Side-chain substitutions in a minibinder against a helix-turn-helix regulator

Our target is a helix-turn-helix transcriptional regulator from the Terrabacteria group.

Target sequence: MDQLAGGPMPGQTTIADTSATPIAPEDCPVRDVLNRIGDKWSVLVLNLLGDGSRRFTELRNDIDGISQRMLTVTLRGLERDGLLTRTVHPVVPPRVDYELTELGRSLSETISSLVAWAEENRPLIDRSRTVYDQSALESAS

Starting minibinder sequence: MEQYIQVVEYYKREIAKNFADPEDQSPVVAQQMEHLLTILKEAEKEHSKKEIKELRQFGIRQFQELMAENDLTKKQIRMVEKLIKSLQ

Computed backbone of the complex, before any changes:
């Protein structure tokens, strides 16, 4: 009997491969947009840039709690998606400015509408939650 | 030309600081290296080939010194070597 332990686990499907085939189609534009705006740092950056070009240090200072690393990663992702441009100036210290593209401004406006809806309807949602939770409590009794 | 030399010195210091950070700052360093290369490419529009060669050689020396003066991981050394290769 020369079978000792099970072989290595070849063919184990990675989580990424499984998650790359969701219920929705792979090229669904709504899913792509939701993924981009699902990161709170991305939404905050797009909102701040709506008022005009900003330096890296200004963005870091204006976004409470963001680290240098996270801001760098966030800006790179937005640049890759074509939502902002970066301009590097040869001064000391070097100045790096970020500005929304036309596409970035369009998305920022859409996000602003969603935020406005959420803010306006928060009391209604809270009341609905209260009624629901009250009903659940009464059923348990 | 002086401003470009100062930019190289600035990024040497900032990259060294980021390499020393207990948190992994590799994405920040990669972006800083990209910014440096972009700025040096702009210098090519304003300066002679001789001046640009001298500036690139200065940059190579600065980043060789960074590797010699700091206790870098293998990953960090590879990042600096890639930058040096881009300056050649």
């Amino acid at each position: 009997m020369d079978q000792l332990a099970g072989g290595p686990m070849p063919g184990q499907t990675t989580i990424a491969d499984t998650s790359a085939t969701p219920i929705a189609p792979e090229d669904c534009p709504v899913r792509d947009v939701l993924n981009r705006i699902g990161d709170k740092w991305s939404v905050l950056v797009l909102n701040l840039l709506g008022d005009g070009s900003r330096r890296f240090t200004e963005l870091r200072n204006d976004i409470d709690g963001i680290s240098q690393r996270m801001l760098t990663v966030t800006l790179r992702g937005l640049e890759r998606d074509g939502l902002l441009t970066r301009t590097v100036h040869p001064v000391v210290p070097p100045r790096v400015d970020y500005e929304l593209t036309e596409l970035g401004r369009s998305l920022s406006e859409t996000i602003s509408s969603l935020v406005a809806w959420a803010e306006e309807n928060r009391p209604l949602i809270d009341r609905s939650r209260t009624v629901y939770d009250q009903s659940a409590l009464e059923s348990a009794s | 030309m002086e401003q470009y030399i100062q930019v190289v010195e600035y990024y040497k210091r900032e990259i060294a600081k980021n390499f020393a950070d207990p948190e992994d700052q590799s994405p920040v360093v990669a972006q800083q290296m990209e910014h440096l290369l972009t700025i040096l490419k702009e210098a090519e529009k304003e300066h002679s080939k001789k001046e640009i060669k001298e500036l690139r050689q200065f940059g190579i020396r600065q980043f060789q010194e960074l590797m010699a003066e700091n206790d870098l991981t293998k990953k960090q050394i590879r990042m600096v070597e890639k930058l040096i290769k881009s300056l050649q």

All the structures and binding effects that follow are predicted by computation, and none has been measured.

1. We begin with Gln31Arg + Met33Ile + Leu40Met, which ranks about level with the starting design, our first reference. All three positions lie in the binder's second helix. Gln31 rests against target Thr72 and hydrogen-bonds to target Arg86. The longer arginine keeps the Thr72 contact, reaches target Arg76 and forms a salt bridge with target Glu79, but it also brings its positive charge close to Arg86. Attraction and repulsion may roughly cancel. Positions 33 and 40 have no lasting contact with the target in either form. The reference is unchanged.

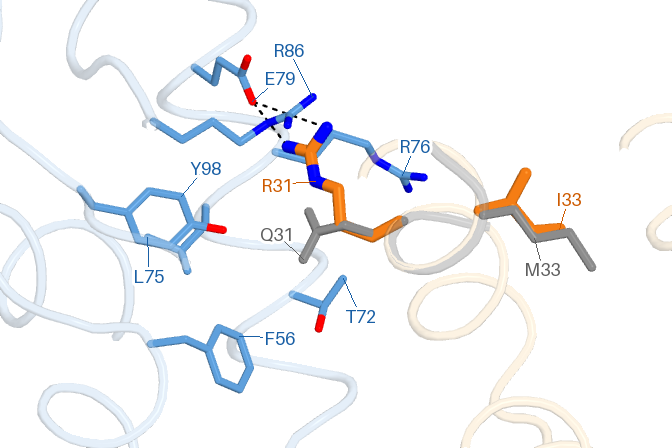
Gln31Arg and Met33Ile, with old side chains in gray, new ones in orange, and target residues including Thr72, Arg76, Glu79 and Arg86 in blue. In every panel, a dashed line is a polar contact in that particular model; the description keeps to bonds found in a majority of the models.

2. Next is Val7Ile, and the predicted effect is positive. In the binder's first helix, Val7 sits against Pro90 and Pro94, part of a target loop rich in proline and valine. Isoleucine, larger by a methylene group, keeps these contacts and also reaches target Val91, while binder Gln3 gains a hydrogen bond to the Pro90 backbone. A fuller fit against this nonpolar loop is the likely benefit. This variant becomes the reference.

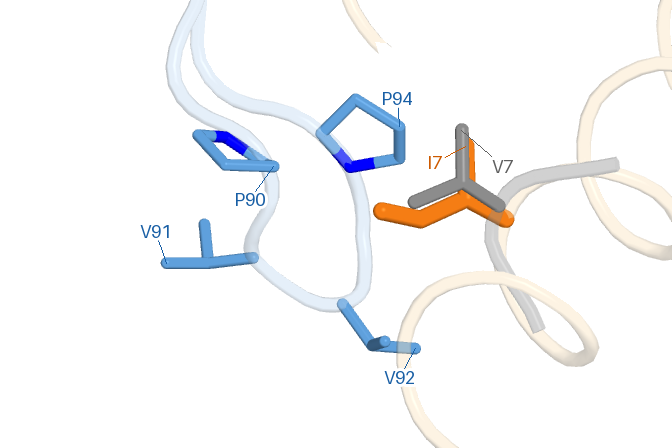
Val7Ile with target Pro90, Val91, Val92 and Pro94.

3. Glu23Asp leaves the ranking essentially unchanged. Glu23, in the binder loop between the first two helices, leans against target Arg69. Aspartate carries the same charge on a shorter side chain and no longer holds that contact, which suggests that the contact contributes little. We keep Glu23.

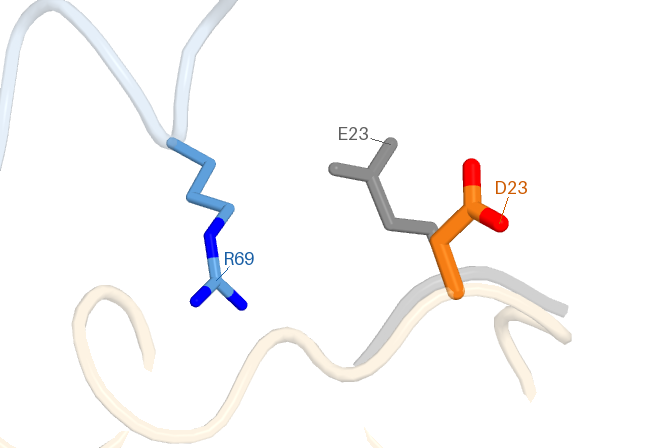
Glu23Asp with target Arg69.

4. Glu34Phe is computed to be neutral. From the binder's second helix, Glu34 forms salt bridges with target Arg76 and Arg86, whereas phenylalanine finds no consistent partner. Elsewhere, binder Asp24 gains a salt bridge to target Arg69, and binder His35 stops lying against Arg86. The new ion pair may compensate, or the old ones may be worth little, as is common for salt bridges exposed to water. The substitution is not carried forward.

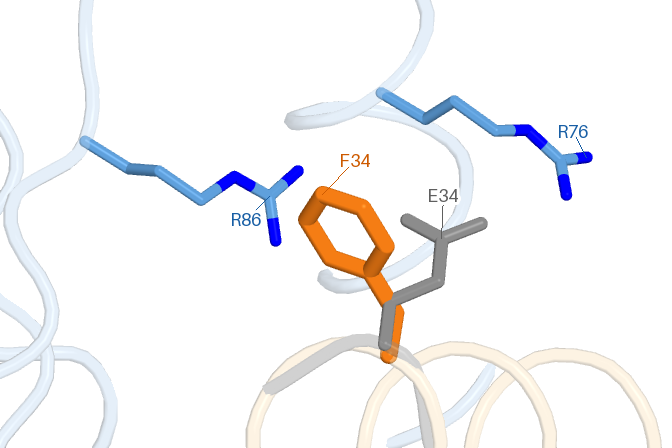
Glu34Phe with target Arg76 and Arg86.

5. With Gln3Phe, the design ranks worse than the reference. Near the start of the binder's first helix, Gln3 hydrogen-bonds to the backbone of target Pro90. The phenyl ring cannot make that bond and instead spreads over target Pro90, Val91 and Val92. Meanwhile, binder Gln6 loses its contact with Val92, and binder Ile7 loses its contact with Val91. The ring thus seems to give up a hydrogen bond only to cover surface that its neighbors already occupy. Gln3 stays.

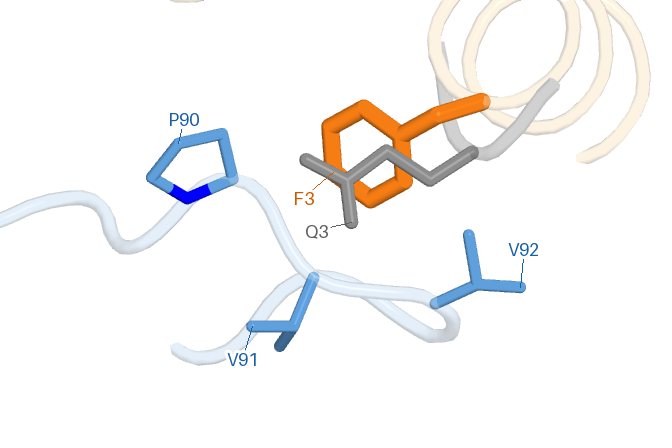
Gln3Phe with target Pro90, Val91 and Val92.

6. Ile7Ala + Gln25Asp + Ile77Thr is predicted to destabilize the complex severely. In the reference, binder Ile7 nestles among target Pro90, Val91 and Pro94. Gln25, in the binder loop, only grazes target Gln68 and Arg69, and Ile77, in the binder's fourth helix, has no regular contact. The variant cannot be placed reliably on the target, so we have no new contacts to inspect. Cutting back the hydrophobic side chain at position 7 is the most plausible cause, although the other substitutions cannot be excluded. We keep none of them.

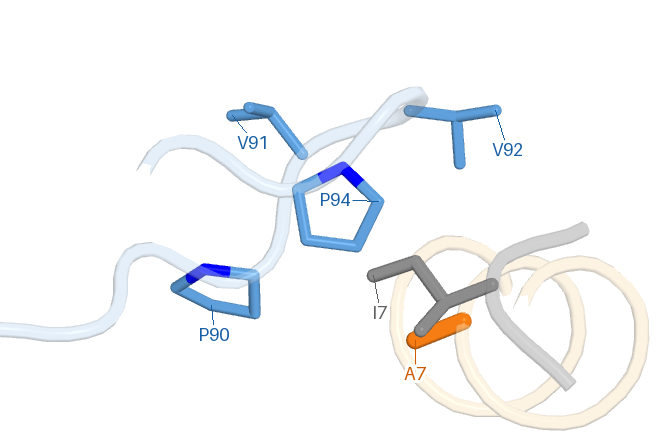
Ile7Ala with target Pro90, Val91, Val92 and Pro94.

7. For Glu42Ile, the predicted effect is large and positive. Glu42, in the binder's second helix, has no persistent contact with the target, but isoleucine settles against target Pro90. Binder Thr38 also comes to rest on target Val88, and binder Gln25 gains a hydrogen bond to target Gln68. A carboxylate is costly to shield from water, so replacing it with a hydrocarbon probably lets this part of the helix sit more comfortably beside the nonpolar target surface. This is our new reference.

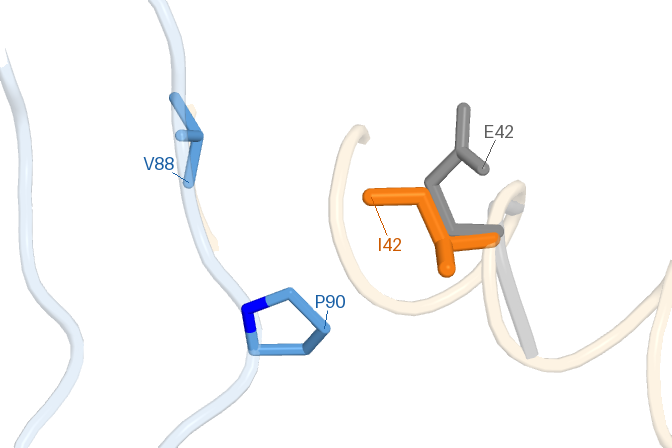
Glu42Ile with target Val88 and Pro90.

8. Tyr11Phe is expected to reduce affinity. This residue of the binder's first helix lies against target Pro94, and it does so with either ring. The only chemical difference is the tyrosine hydroxyl, and the contacts do not explain why it matters. We retain Tyr11.

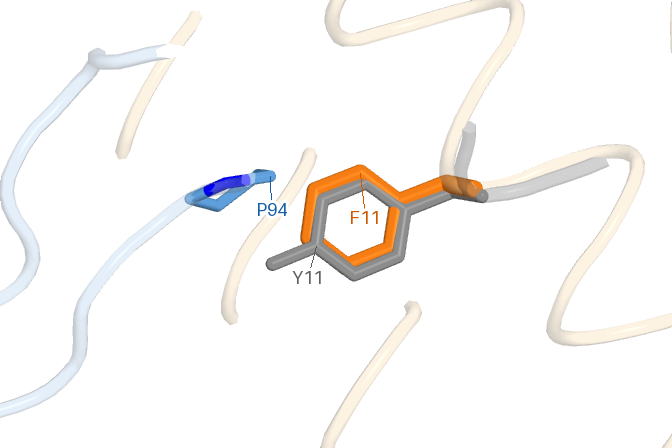
Tyr11Phe with target Pro94.

9. Gln31Glu + Gln32Glu + His35Asn makes no appreciable difference to the ranking. All three are in the binder's second helix. Glu31 still touches target Thr72 and replaces the hydrogen bond to target Arg86 with a salt bridge, but it sits near the like charge of target Glu79. This mirrors variant 1: with Glu79 and Arg86 both nearby, either charge at position 31 meets attraction and repulsion together. Binder Asn35 preserves histidine's hydrogen bond to Arg86 and its contact with target Val88, but gives up the close packing against Arg86 and target Val96. Position 32 does not engage the target before or after. The reference stands.

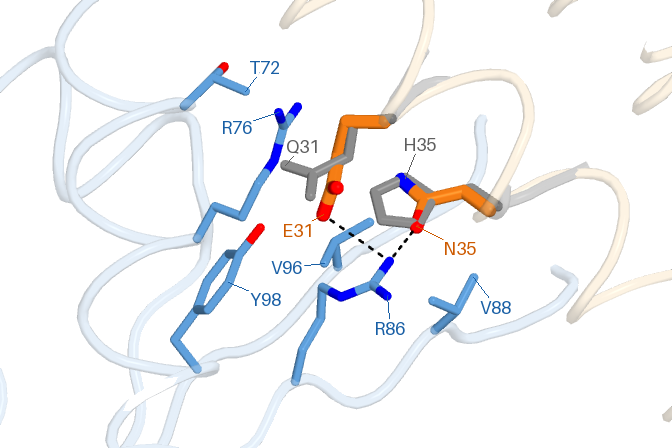
Gln31Glu and His35Asn with target residues including Thr72, Arg86, Val88 and Val96.

10. Gln3Lys + His35Asn + Leu40Ile is computed to be favorable. Binder Lys3, unlike the phenylalanine in variant 5, maintains the hydrogen bond to the backbone of target Pro90. Binder Asn35 again bonds to target Arg86 and touches target Val88, without histidine's broader packing, and position 40 still has no stable partner on the target. Around these changes, binder Glu23 comes against target Arg69, binder Gln31 trades its hydrogen bond with Arg86 for a packing contact, and binder Glu34 loses its salt bridge to Arg86. These mixed shifts offer no clear explanation, and no substitution can take the credit alone. All three pass into the new reference.

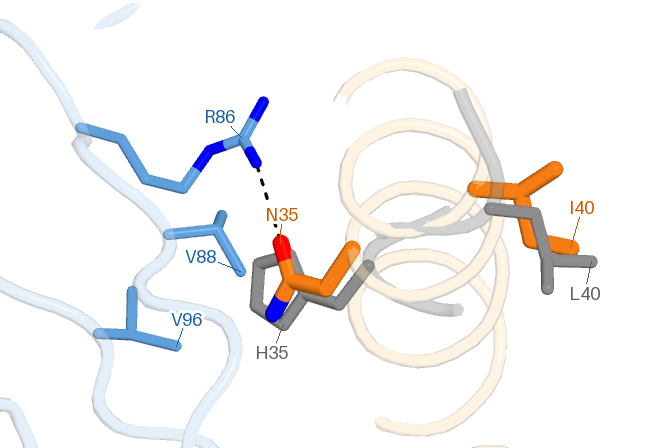
His35Asn and Leu40Ile with target Arg86, Val88 and Val96.

11. Turning to Tyr4Phe + Ala30Ser + Glu34Tyr, we find a negative predicted effect. Binder position 4, in the first helix, stays against target Pro90, and position 30, in the second, only brushes target Arg76 either way. At position 34, a salt bridge to Arg76 gives way to a ring lying against target Arg86. The backbone of binder Pro27 gains a hydrogen bond to Arg76, but binder Gln31 loses its bond to that arginine, binder Gln25 loses its bond to target Gln68, and binder Glu23 leaves target Arg69. Since Glu34Phe is tolerated in variant 4, removing the charge is an unconvincing explanation on its own. The rearranged polar contacts or the missing Tyr4 hydroxyl may contribute. We set this variant aside.

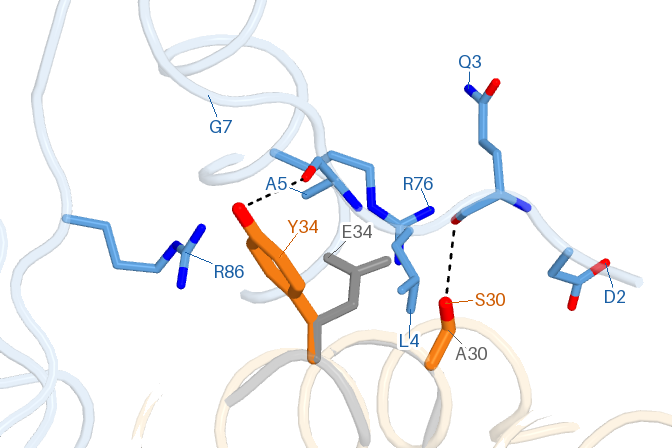
Glu34Tyr and Ala30Ser, with the old binder laid onto the new pose and target residues including Arg76 and Arg86.

12. Ile39Asn ranks far worse than the reference. From the binder's second helix, Ile39 touches Val88 on a target strand as well as Pro90 and Pro94 in the adjoining loop. With asparagine, the prediction yields no trustworthy arrangement of the complex. The two side chains are broadly similar in length, but an amide needs hydrogen-bond partners that valine and proline side chains cannot supply. Because this substitution comes alone, it points strongly to position 39 as a hydrophobic anchor. Ile39 remains.

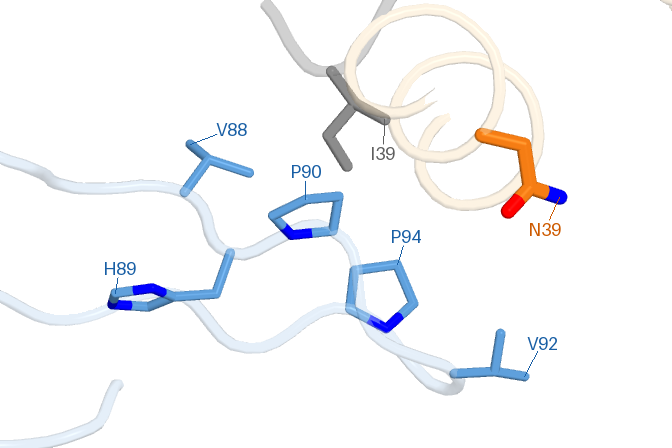
Ile39Asn, with the variant laid onto the earlier design's pose, beside target Val88, His89, Pro90, Val92 and Pro94.

13. Glu23Arg has a negligible predicted effect. The binder loop's glutamate lies against target Arg69, and arginine gives up that contact without establishing another. We might expect a penalty for reversing the charge near an arginine, but a flexible side chain can presumably turn toward solvent. As with Glu23Asp, the contact appears dispensable. The reference is unchanged.

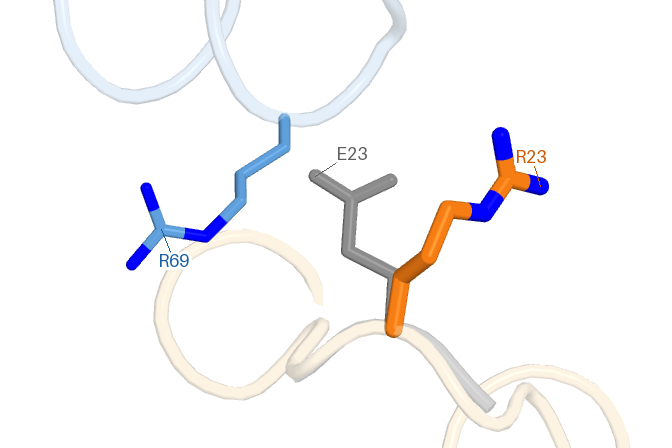
Glu23Arg with target Arg69.

14. With Gln6Met, predicted affinity stays about the same. Both side chains extend from the binder's first helix to rest on target Val92. They have similar reach, and glutamine's methylene groups may already provide as much nonpolar surface as this contact can use. We keep Gln6.

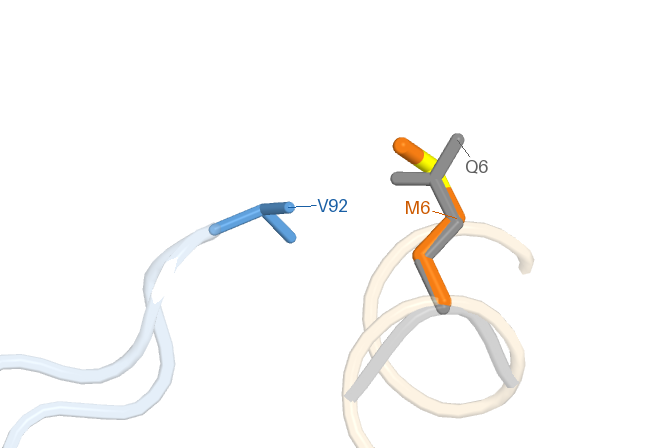
Gln6Met with target Val92.

15. Pro27Asp is predicted neither to stabilize nor to destabilize the complex. Early in the binder's second helix, Pro27 fits against Arg69 and Val73 of a target helix. Aspartate keeps the Val73 contact and forms a salt bridge with Arg69. That arginine, however, loses its contact with binder Glu23 and its hydrogen bond to the backbone of binder Asp24. One way of holding Arg69 seems to replace another of similar value. Pro27 stays in the reference.

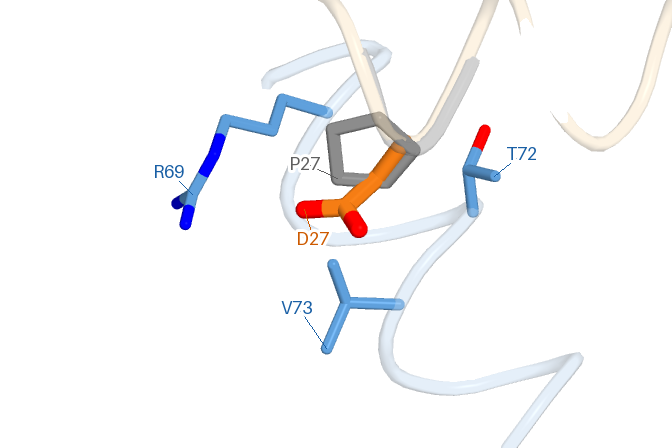
Pro27Asp with target Arg69, Thr72 and Val73.

16. Ile42Val ranks on a par with the reference. Binder Ile42 sits against target Pro90, while the shorter valine only just reaches it. This refines our reading of variant 7: if close contact with Pro90 can be relaxed at no evident cost, the large gain there probably owes more to exchanging glutamate for a nonpolar residue than to isoleucine's exact fit. We retain Ile42.

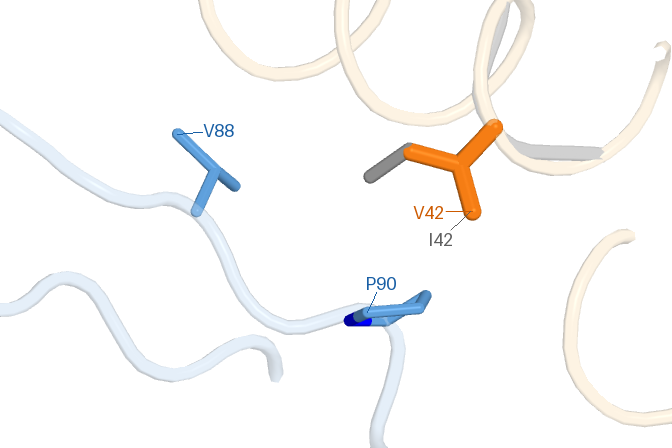
Ile42Val with target Val88 and Pro90.

The best design overall is variant 10, which carries Gln3Lys + Val7Ile + His35Asn + Leu40Ile + Glu42Ile relative to the start. It ranks far better than the starting design, and its interface is predicted with confidence.

Final sequence: MEKYIQIVEYYKREIAKNFADPEDQSPVVAQQMENLLTIIKIAEKEHSKKEIKELRQFGIRQFQELMAENDLTKKQIRMVEKLIKSLQ

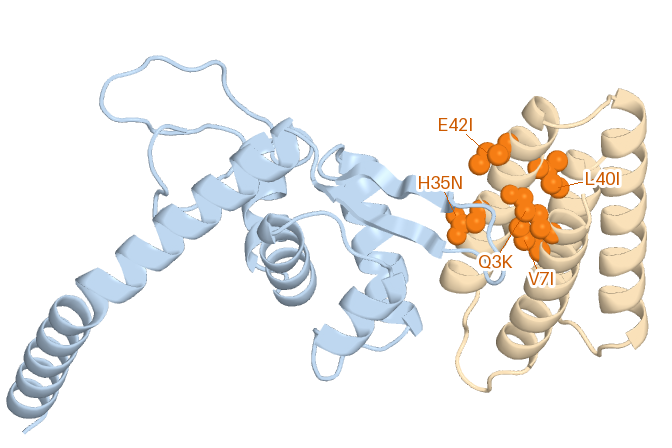
The whole final complex, with the target in pale blue, the binder in pale orange, and side chains that differ from the start as orange spheres.

So what does this target want from a binder? Above all, the predictions favor hydrophobic coverage of target Val88 and the loop from Pro90 to Pro94. Binder Ile7 and Ile39 appear to carry this patch, supported by an aliphatic residue at position 42, where isoleucine and valine serve about equally. Binder Tyr4, Tyr10 and Tyr11 lay their rings against the loop's prolines, with tyrosine preferred over phenylalanine at position 11. At position 3, the favored designs have a hydrogen-bond donor, glutamine or lysine, for the backbone of target Pro90.

Around target Gln68, Arg69, Arg76 and Arg86, the predictions are more permissive. The final binder meets this region with hydrogen bonds from Asn18, Gln25, Gln31, Asn35 and the Asp24 backbone, and with a salt bridge from Glu34. Yet binder positions 23, 27 and 34 each tolerate a very different side chain, and variants with new salt bridges at 27 or 31 bring no net predicted gain. What the predictions advise against lies mainly at the nonpolar patch: a polar residue such as asparagine at binder position 39, glutamate at 42, a bulky ring at 3 and, probably, a side chain as small as alanine at 7.